A binder to this site on the ribosomal protein eL8/eL30/eS12/Gadd45 domain-containing protein faced a mixed chemical problem. Acidic and basic side chains lay among hydrophobic ones, across helices and an adjoining loop, so nonpolar surface had to be covered without leaving buried polar groups unpaired.

Target sequence: MNLLGLATRARKTVSGTELVIGEIKKGKLKCIIIASDLAENSHKEVLAALNDRPIPVVDAFSADEISQAVGKRRKVLALTDQGFAKALLAKIKEGV

Starting binder, a 122-residue nanobody (VHH): EVQLLESGGGEVQPGGSLRLSCAASGSTLSRYYTSWYRQAPGKQREWVSTINRGGVTVWAESVKGRFTISRDNAKNTLYLQMSSLRAEDTAVYYCARADTRGVWLFGGPHYWGQGTLVTVKP

Residues were numbered sequentially along each chain, not by an antibody convention. Each variant was made from, and compared with, the best design so far, called the baseline. All structures and binding effects were computed estimates that would need confirmation by experiment.

## Variant 1: p.Thr57Lys

Thr57, in the binder's second complementarity-determining region (CDR2), only grazed target Lys44. Should p.Thr57Lys be made, the prediction ran, recognition of the target would continue essentially unaltered. The lysine made the same marginal contact, suggesting that neither side chain contributed much in this setting. The starting design remained the baseline.

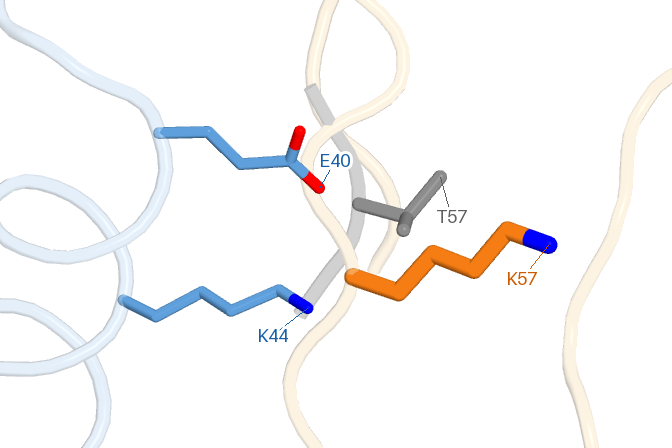
The p.Thr57Lys substitution near target Glu40 and Lys44, with the old side chain gray, the new one orange and target residues blue. Here and below, any dashes link polar atoms that lie close in one sampled model; the text counts only contacts that most of the models share.

## Variant 2: p.Val103Ile

The p.Val103Ile substitution enlarged a CDR3 valine that rested against target Leu89 and Ile92. The computed verdict was neutral. Isoleucine kept both contacts and also reached target Lys93, but valine apparently covered this hydrophobic patch adequately already. The substitution was not retained.

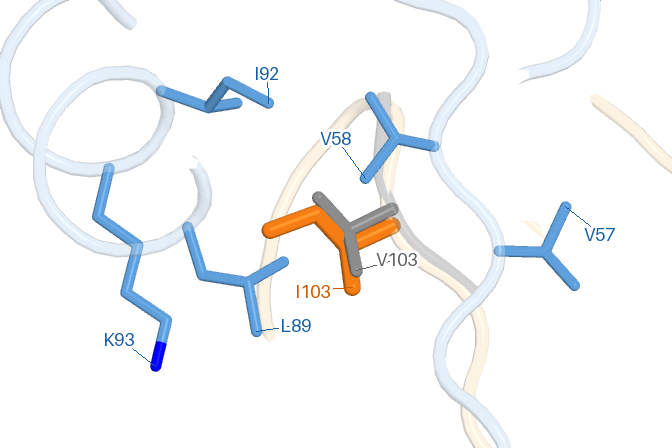
The p.Val103Ile substitution with target Leu89, Ile92 and Lys93.

## Variant 3: p.Tyr33Ala

Tyr33 in CDR1 lay against target Asp59 and formed a hydrogen bond with it. As a result of p.Tyr33Ala, predicted affinity was lost relative to the baseline. The variant could not be placed reliably on the target. Removing both the ring and its hydroxyl probably deprived the aspartate of a useful partner, and tyrosine was kept.

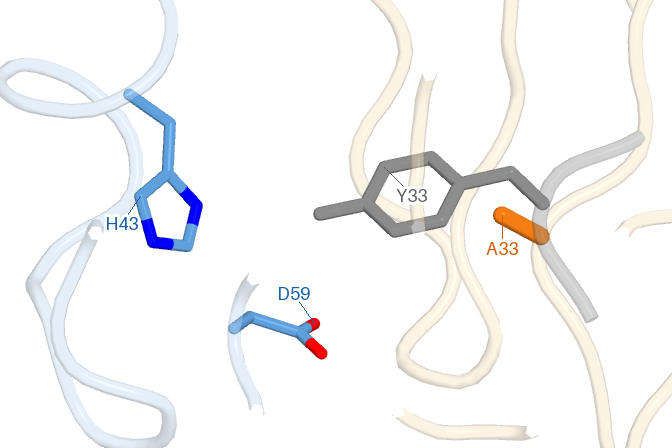
The p.Tyr33Ala substitution beside target His43 and Asp59.

## Variant 4: p.Asn52Ser

Asn52 in CDR2 made only glancing contact with target His43 and Asp59. Modelling suggested that p.Asn52Ser enhanced recognition of the target. Serine itself merely brushed His43, but contacts appeared elsewhere: binder Tyr33 hydrogen-bonded to target His43, the backbone of binder Thr57 bonded to target Lys44, and binder framework residue Trp47 met target Asn51. The smaller side chain may have let its neighbours settle closer. This variant became the baseline.

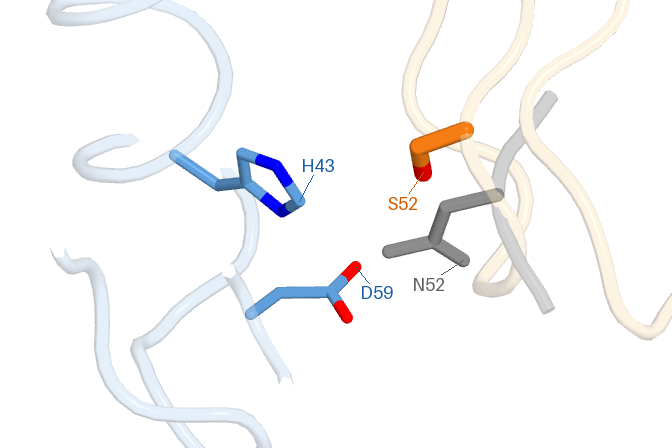
The p.Asn52Ser substitution near target His43 and Asp59.

## Variant 5: p.Val103Leu

In p.Val103Leu, leucine replaced the CDR3 valine that contacted target Leu89 and Ile92. This variant was expected to bind about as well as the baseline. Leucine retained only the Leu89 contact, and binder Trp47 left target Asn51. The position seemed tolerant of modest differences in aliphatic shape, and the baseline was unchanged.

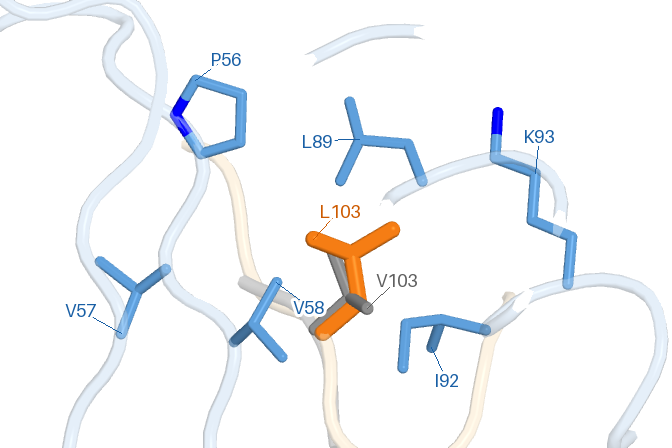
The p.Val103Leu substitution with target Val58, Leu89 and Ile92.

## Variant 6: p.Arg53Asn

Arg53 in CDR2 formed a salt bridge with target Asp59 and a hydrogen bond to its backbone. Incorporating p.Arg53Asn reduced predicted affinity. The shorter, neutral asparagine scarcely reached the aspartate, and a new contact between binder Val58 and target Lys44 apparently could not offset the lost pairing. Arginine was retained.

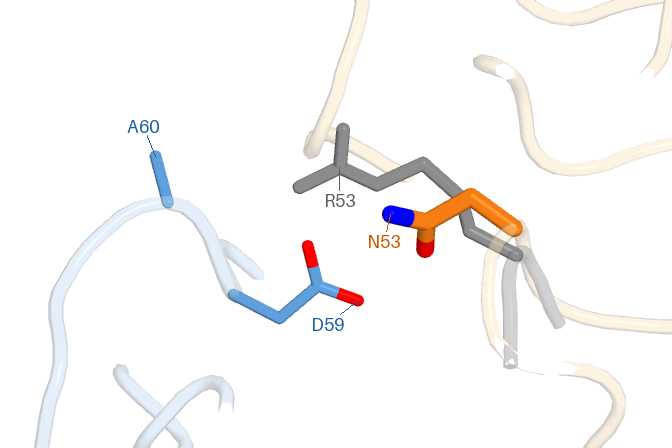
The p.Arg53Asn substitution beside target Asp59 and Ala60.

## Variant 7: p.Val56Leu

Val56 in CDR2 sat against Glu40, His43 and Lys44 on a target helix. Were p.Val56Leu made, recognition was predicted to deteriorate. Leucine kept the first two contacts but lost Lys44, which also lost its hydrogen bond to the backbone of binder Thr57. The longer side chain probably held CDR2 away from the helix, and it was not adopted.

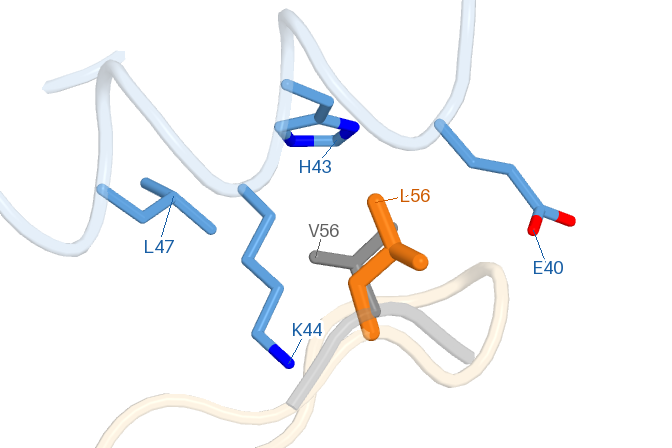
The p.Val56Leu substitution with target Glu40, His43, Lys44 and Leu47.

## Variant 8: p.Tyr33Arg

The p.Tyr33Arg substitution replaced the CDR1 tyrosine that lay on target Asp59 and now hydrogen-bonded to both it and target His43. The computed verdict was a large loss. No dependable bound arrangement emerged. A positive charge near the aspartate was evidently insufficient; together with the alanine result, this suggested a need for tyrosine's rigid ring and hydroxyl. The baseline stood.

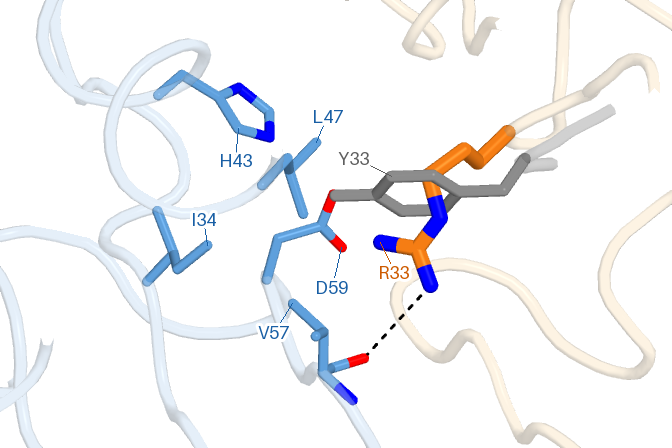
The p.Tyr33Arg substitution near target His43, Leu47 and Asp59.

## Variant 9: p.Val56His

Histidine replaced the binder valine lying against target Glu40, His43 and Lys44. As a result of p.Val56His, computed affinity fell. As with leucine, the Lys44 contact and the backbone hydrogen bond from binder Thr57 disappeared; binder Val103 also parted from target Ile92. Similar losses with chemically different residues pointed to size as the likely cause, and valine stayed.

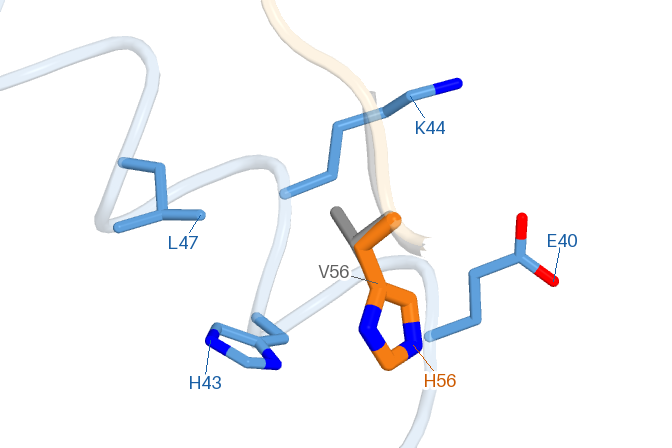
The p.Val56His substitution with target Glu40, His43, Lys44 and Leu47.

## Variant 10: p.Ser52Gly

Ser52 in CDR2 lightly touched target His43. The model suggested that p.Ser52Gly hindered recognition. Glycine made no persistent target contact, and the backbone of binder Thr57 lost its bond to target Lys44. Because serine outranked both asparagine and glycine, a small side chain may have supported the loop without crowding it. Serine was kept.

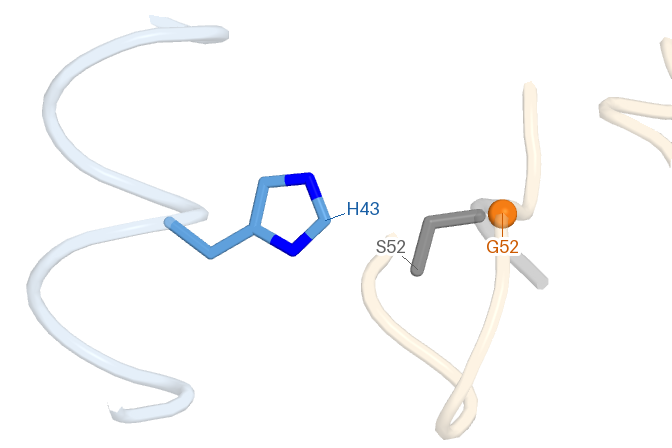
The p.Ser52Gly substitution beside target His43.

## Variant 11: p.Leu105Met

Leu105 in CDR3 lay along target loop residues Pro54, Ile55 and Pro56. The p.Leu105Met variant was predicted to bind the target better. Methionine touched the same residues, while binder Trp47 lost contact with target Asn51, so the contacts alone did not explain the gain. An unbranched, flexible chain may have followed the loop surface more closely. The substitution was carried into the baseline.

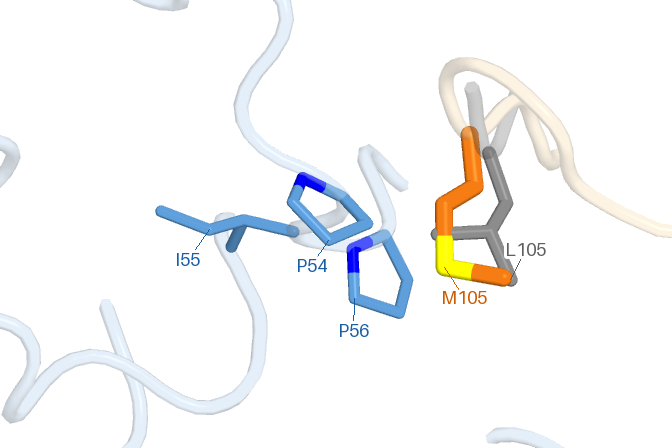
The p.Leu105Met substitution with target Pro54, Ile55 and Pro56.

## Variant 12: p.Phe106Ile

In the baseline, Phe106 in CDR3 rested on target Asp52. Incorporating p.Phe106Ile boosted predicted affinity. Isoleucine preserved that contact, while binder Trp104 shifted its packing from target Leu47 to target Leu50 and Val57. The benefit may therefore have been indirect, with reduced bulk letting the tryptophan seat better among hydrophobic residues. This variant became the baseline.

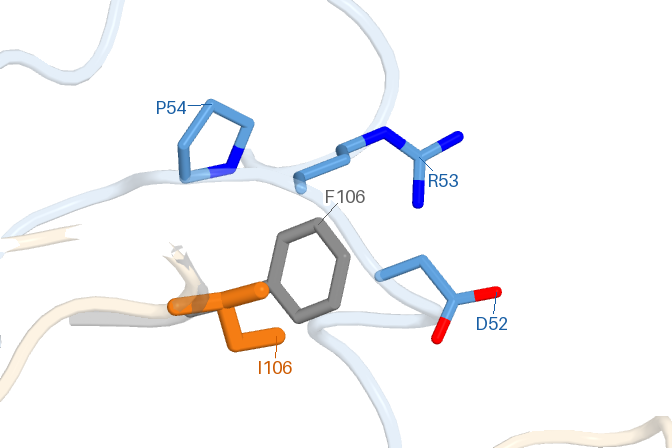
The p.Phe106Ile substitution near target Asp52, Arg53 and Pro54.

## Variant 13: p.Met105Glu

Binder Met105 spanned target Pro54, Ile55 and Pro56. Should p.Met105Glu be made, recognition was expected to remain much the same. Glutamate kept both proline contacts and lost Ile55. Its flexible methylene stem resembles that of methionine, so shape may have mattered more here than overall hydrophobicity. Methionine remained in the baseline.

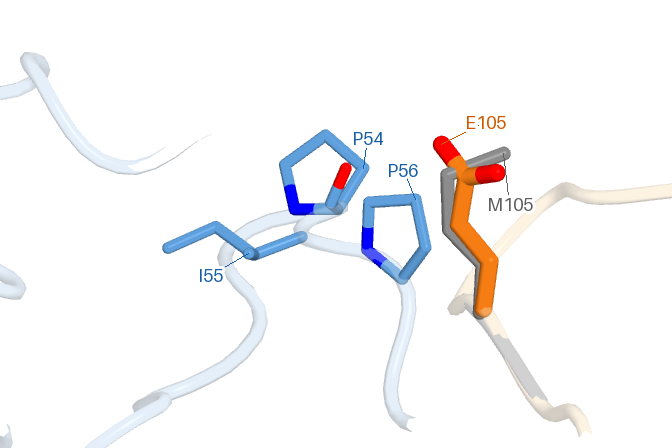
The p.Met105Glu substitution with target Pro54, Ile55 and Pro56.

## Variant 14: p.Trp59Tyr

The p.Trp59Tyr substitution put a smaller aromatic residue in place of the CDR2 tryptophan that leaned on target Lys44. The predicted verdict was neutral. Tyrosine held no stable contact with the target, while binder Thr100 gained one with target Lys93. Either the tryptophan contributed little or the new contact compensated. The substitution was not carried forward.

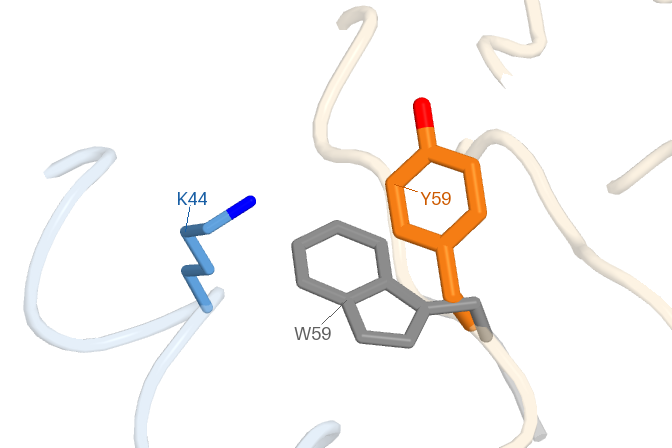
The p.Trp59Tyr substitution beside target Lys44.

## Variant 15: p.Gly102Ile

Gly102 in CDR3 shared a main-chain hydrogen bond with the backbone of target Asp59. As a result of p.Gly102Ile, predicted affinity dropped sharply. The complex could not be modelled with confidence, leaving the new contacts unknown. A bulky, branched residue plausibly blocked the close approach or backbone conformation that glycine allowed. Glycine was retained.

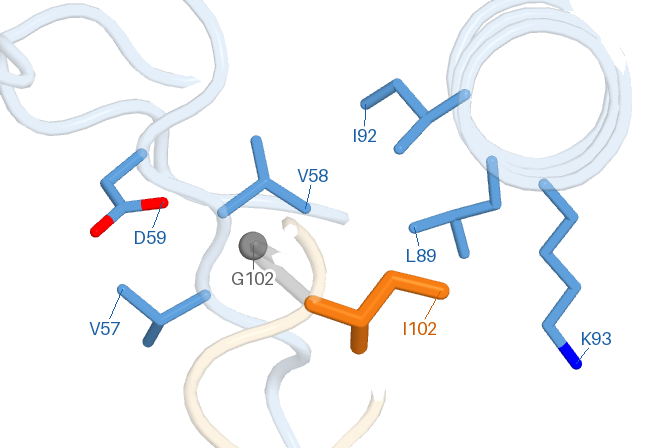
The p.Gly102Ile substitution near target Val57, Val58 and Asp59.

## Variant 16: p.Ile106Trp

Binder Ile106 contacted target Asp52. Modelling suggested that p.Ile106Trp greatly hindered recognition. Tryptophan still touched the aspartate, but binder Trp104 left target Leu50 and Val57 and returned to Leu47; binder Thr100 also met target Lys93. The reversal supported the inference that aromatic bulk at position 106 kept Trp104 from its better seat. Isoleucine stayed.

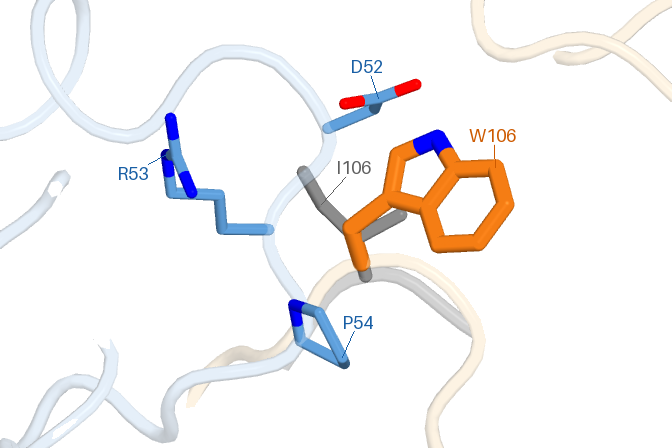
The p.Ile106Trp substitution near target Asp52, Arg53 and Pro54.

## Variant 17: p.Val56Lys

In p.Val56Lys, a long cationic side chain replaced the binder valine contacting target Glu40, His43 and Lys44. This variant was predicted to bind far worse. Lysine touched only Glu40 and His43, and binder Thr57 lost both its backbone and side-chain hydrogen bonds to target Lys44. Repulsion from that target lysine may have compounded the size penalty inferred for leucine and histidine. The baseline was unchanged.

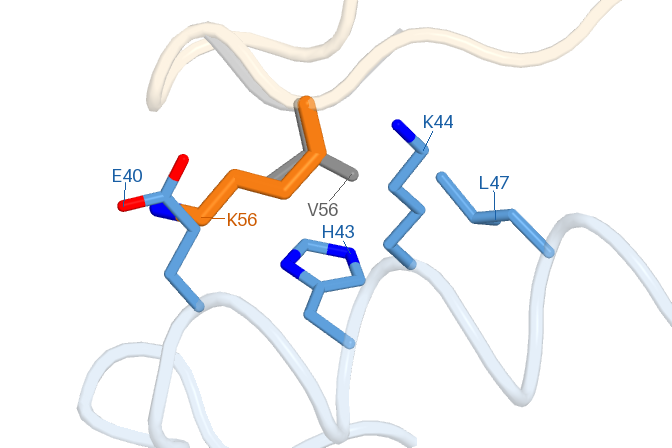
The p.Val56Lys substitution with target Glu40, His43, Lys44 and Leu47.

## Final design and target preferences

The best design overall carried p.Asn52Ser+p.Leu105Met+p.Phe106Ile. It ranked far above the start in the predictions, and its interface was modelled with confidence.

Final sequence: EVQLLESGGGEVQPGGSLRLSCAASGSTLSRYYTSWYRQAPGKQREWVSTISRGGVTVWAESVKGRFTISRDNAKNTLYLQMSSLRAEDTAVYYCARADTRGVWMIGGPHYWGQGTLVTVKP

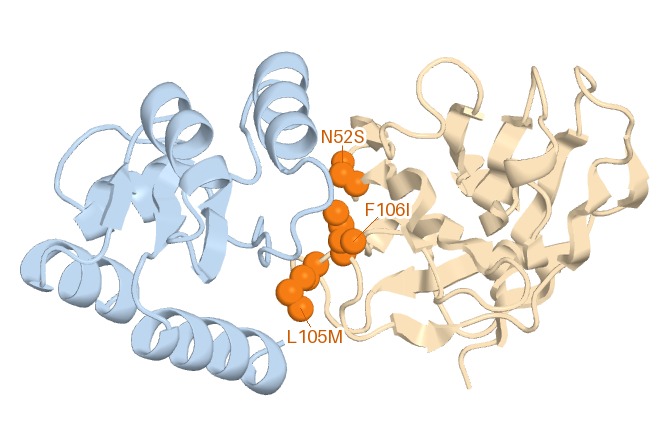
The whole final complex, with the target pale blue, the binder pale orange and side chains differing from the start as orange spheres.

The predictions favored a binder that met target Asp59 with Tyr33 for packing and hydrogen bonding, Arg53 for charge pairing and Gly102 for close backbone contact. Against the target helix bearing His43 and Lys44, they favored a compact valine at binder position 56 and a small serine at 52, which together accompanied hydrogen bonding by binder Thr57.

In CDR3, the preferred pattern was an aliphatic residue at 103, a flexible chain such as methionine at 105, and isoleucine at 106, with Trp104 lying on target Leu50 and Val57 and pairing with the latter's backbone. Binder Asp99 added a salt bridge to target Lys93, although neither Asp99 nor Trp104 was varied. Binder positions 57 and 59 tolerated the single replacement tried at each.

The predictions disfavored removing the binder's partners for target Asp59, enlarging binder residue 56 (especially with a positive charge), reducing residue 52 to glycine, or placing aromatic bulk at 106.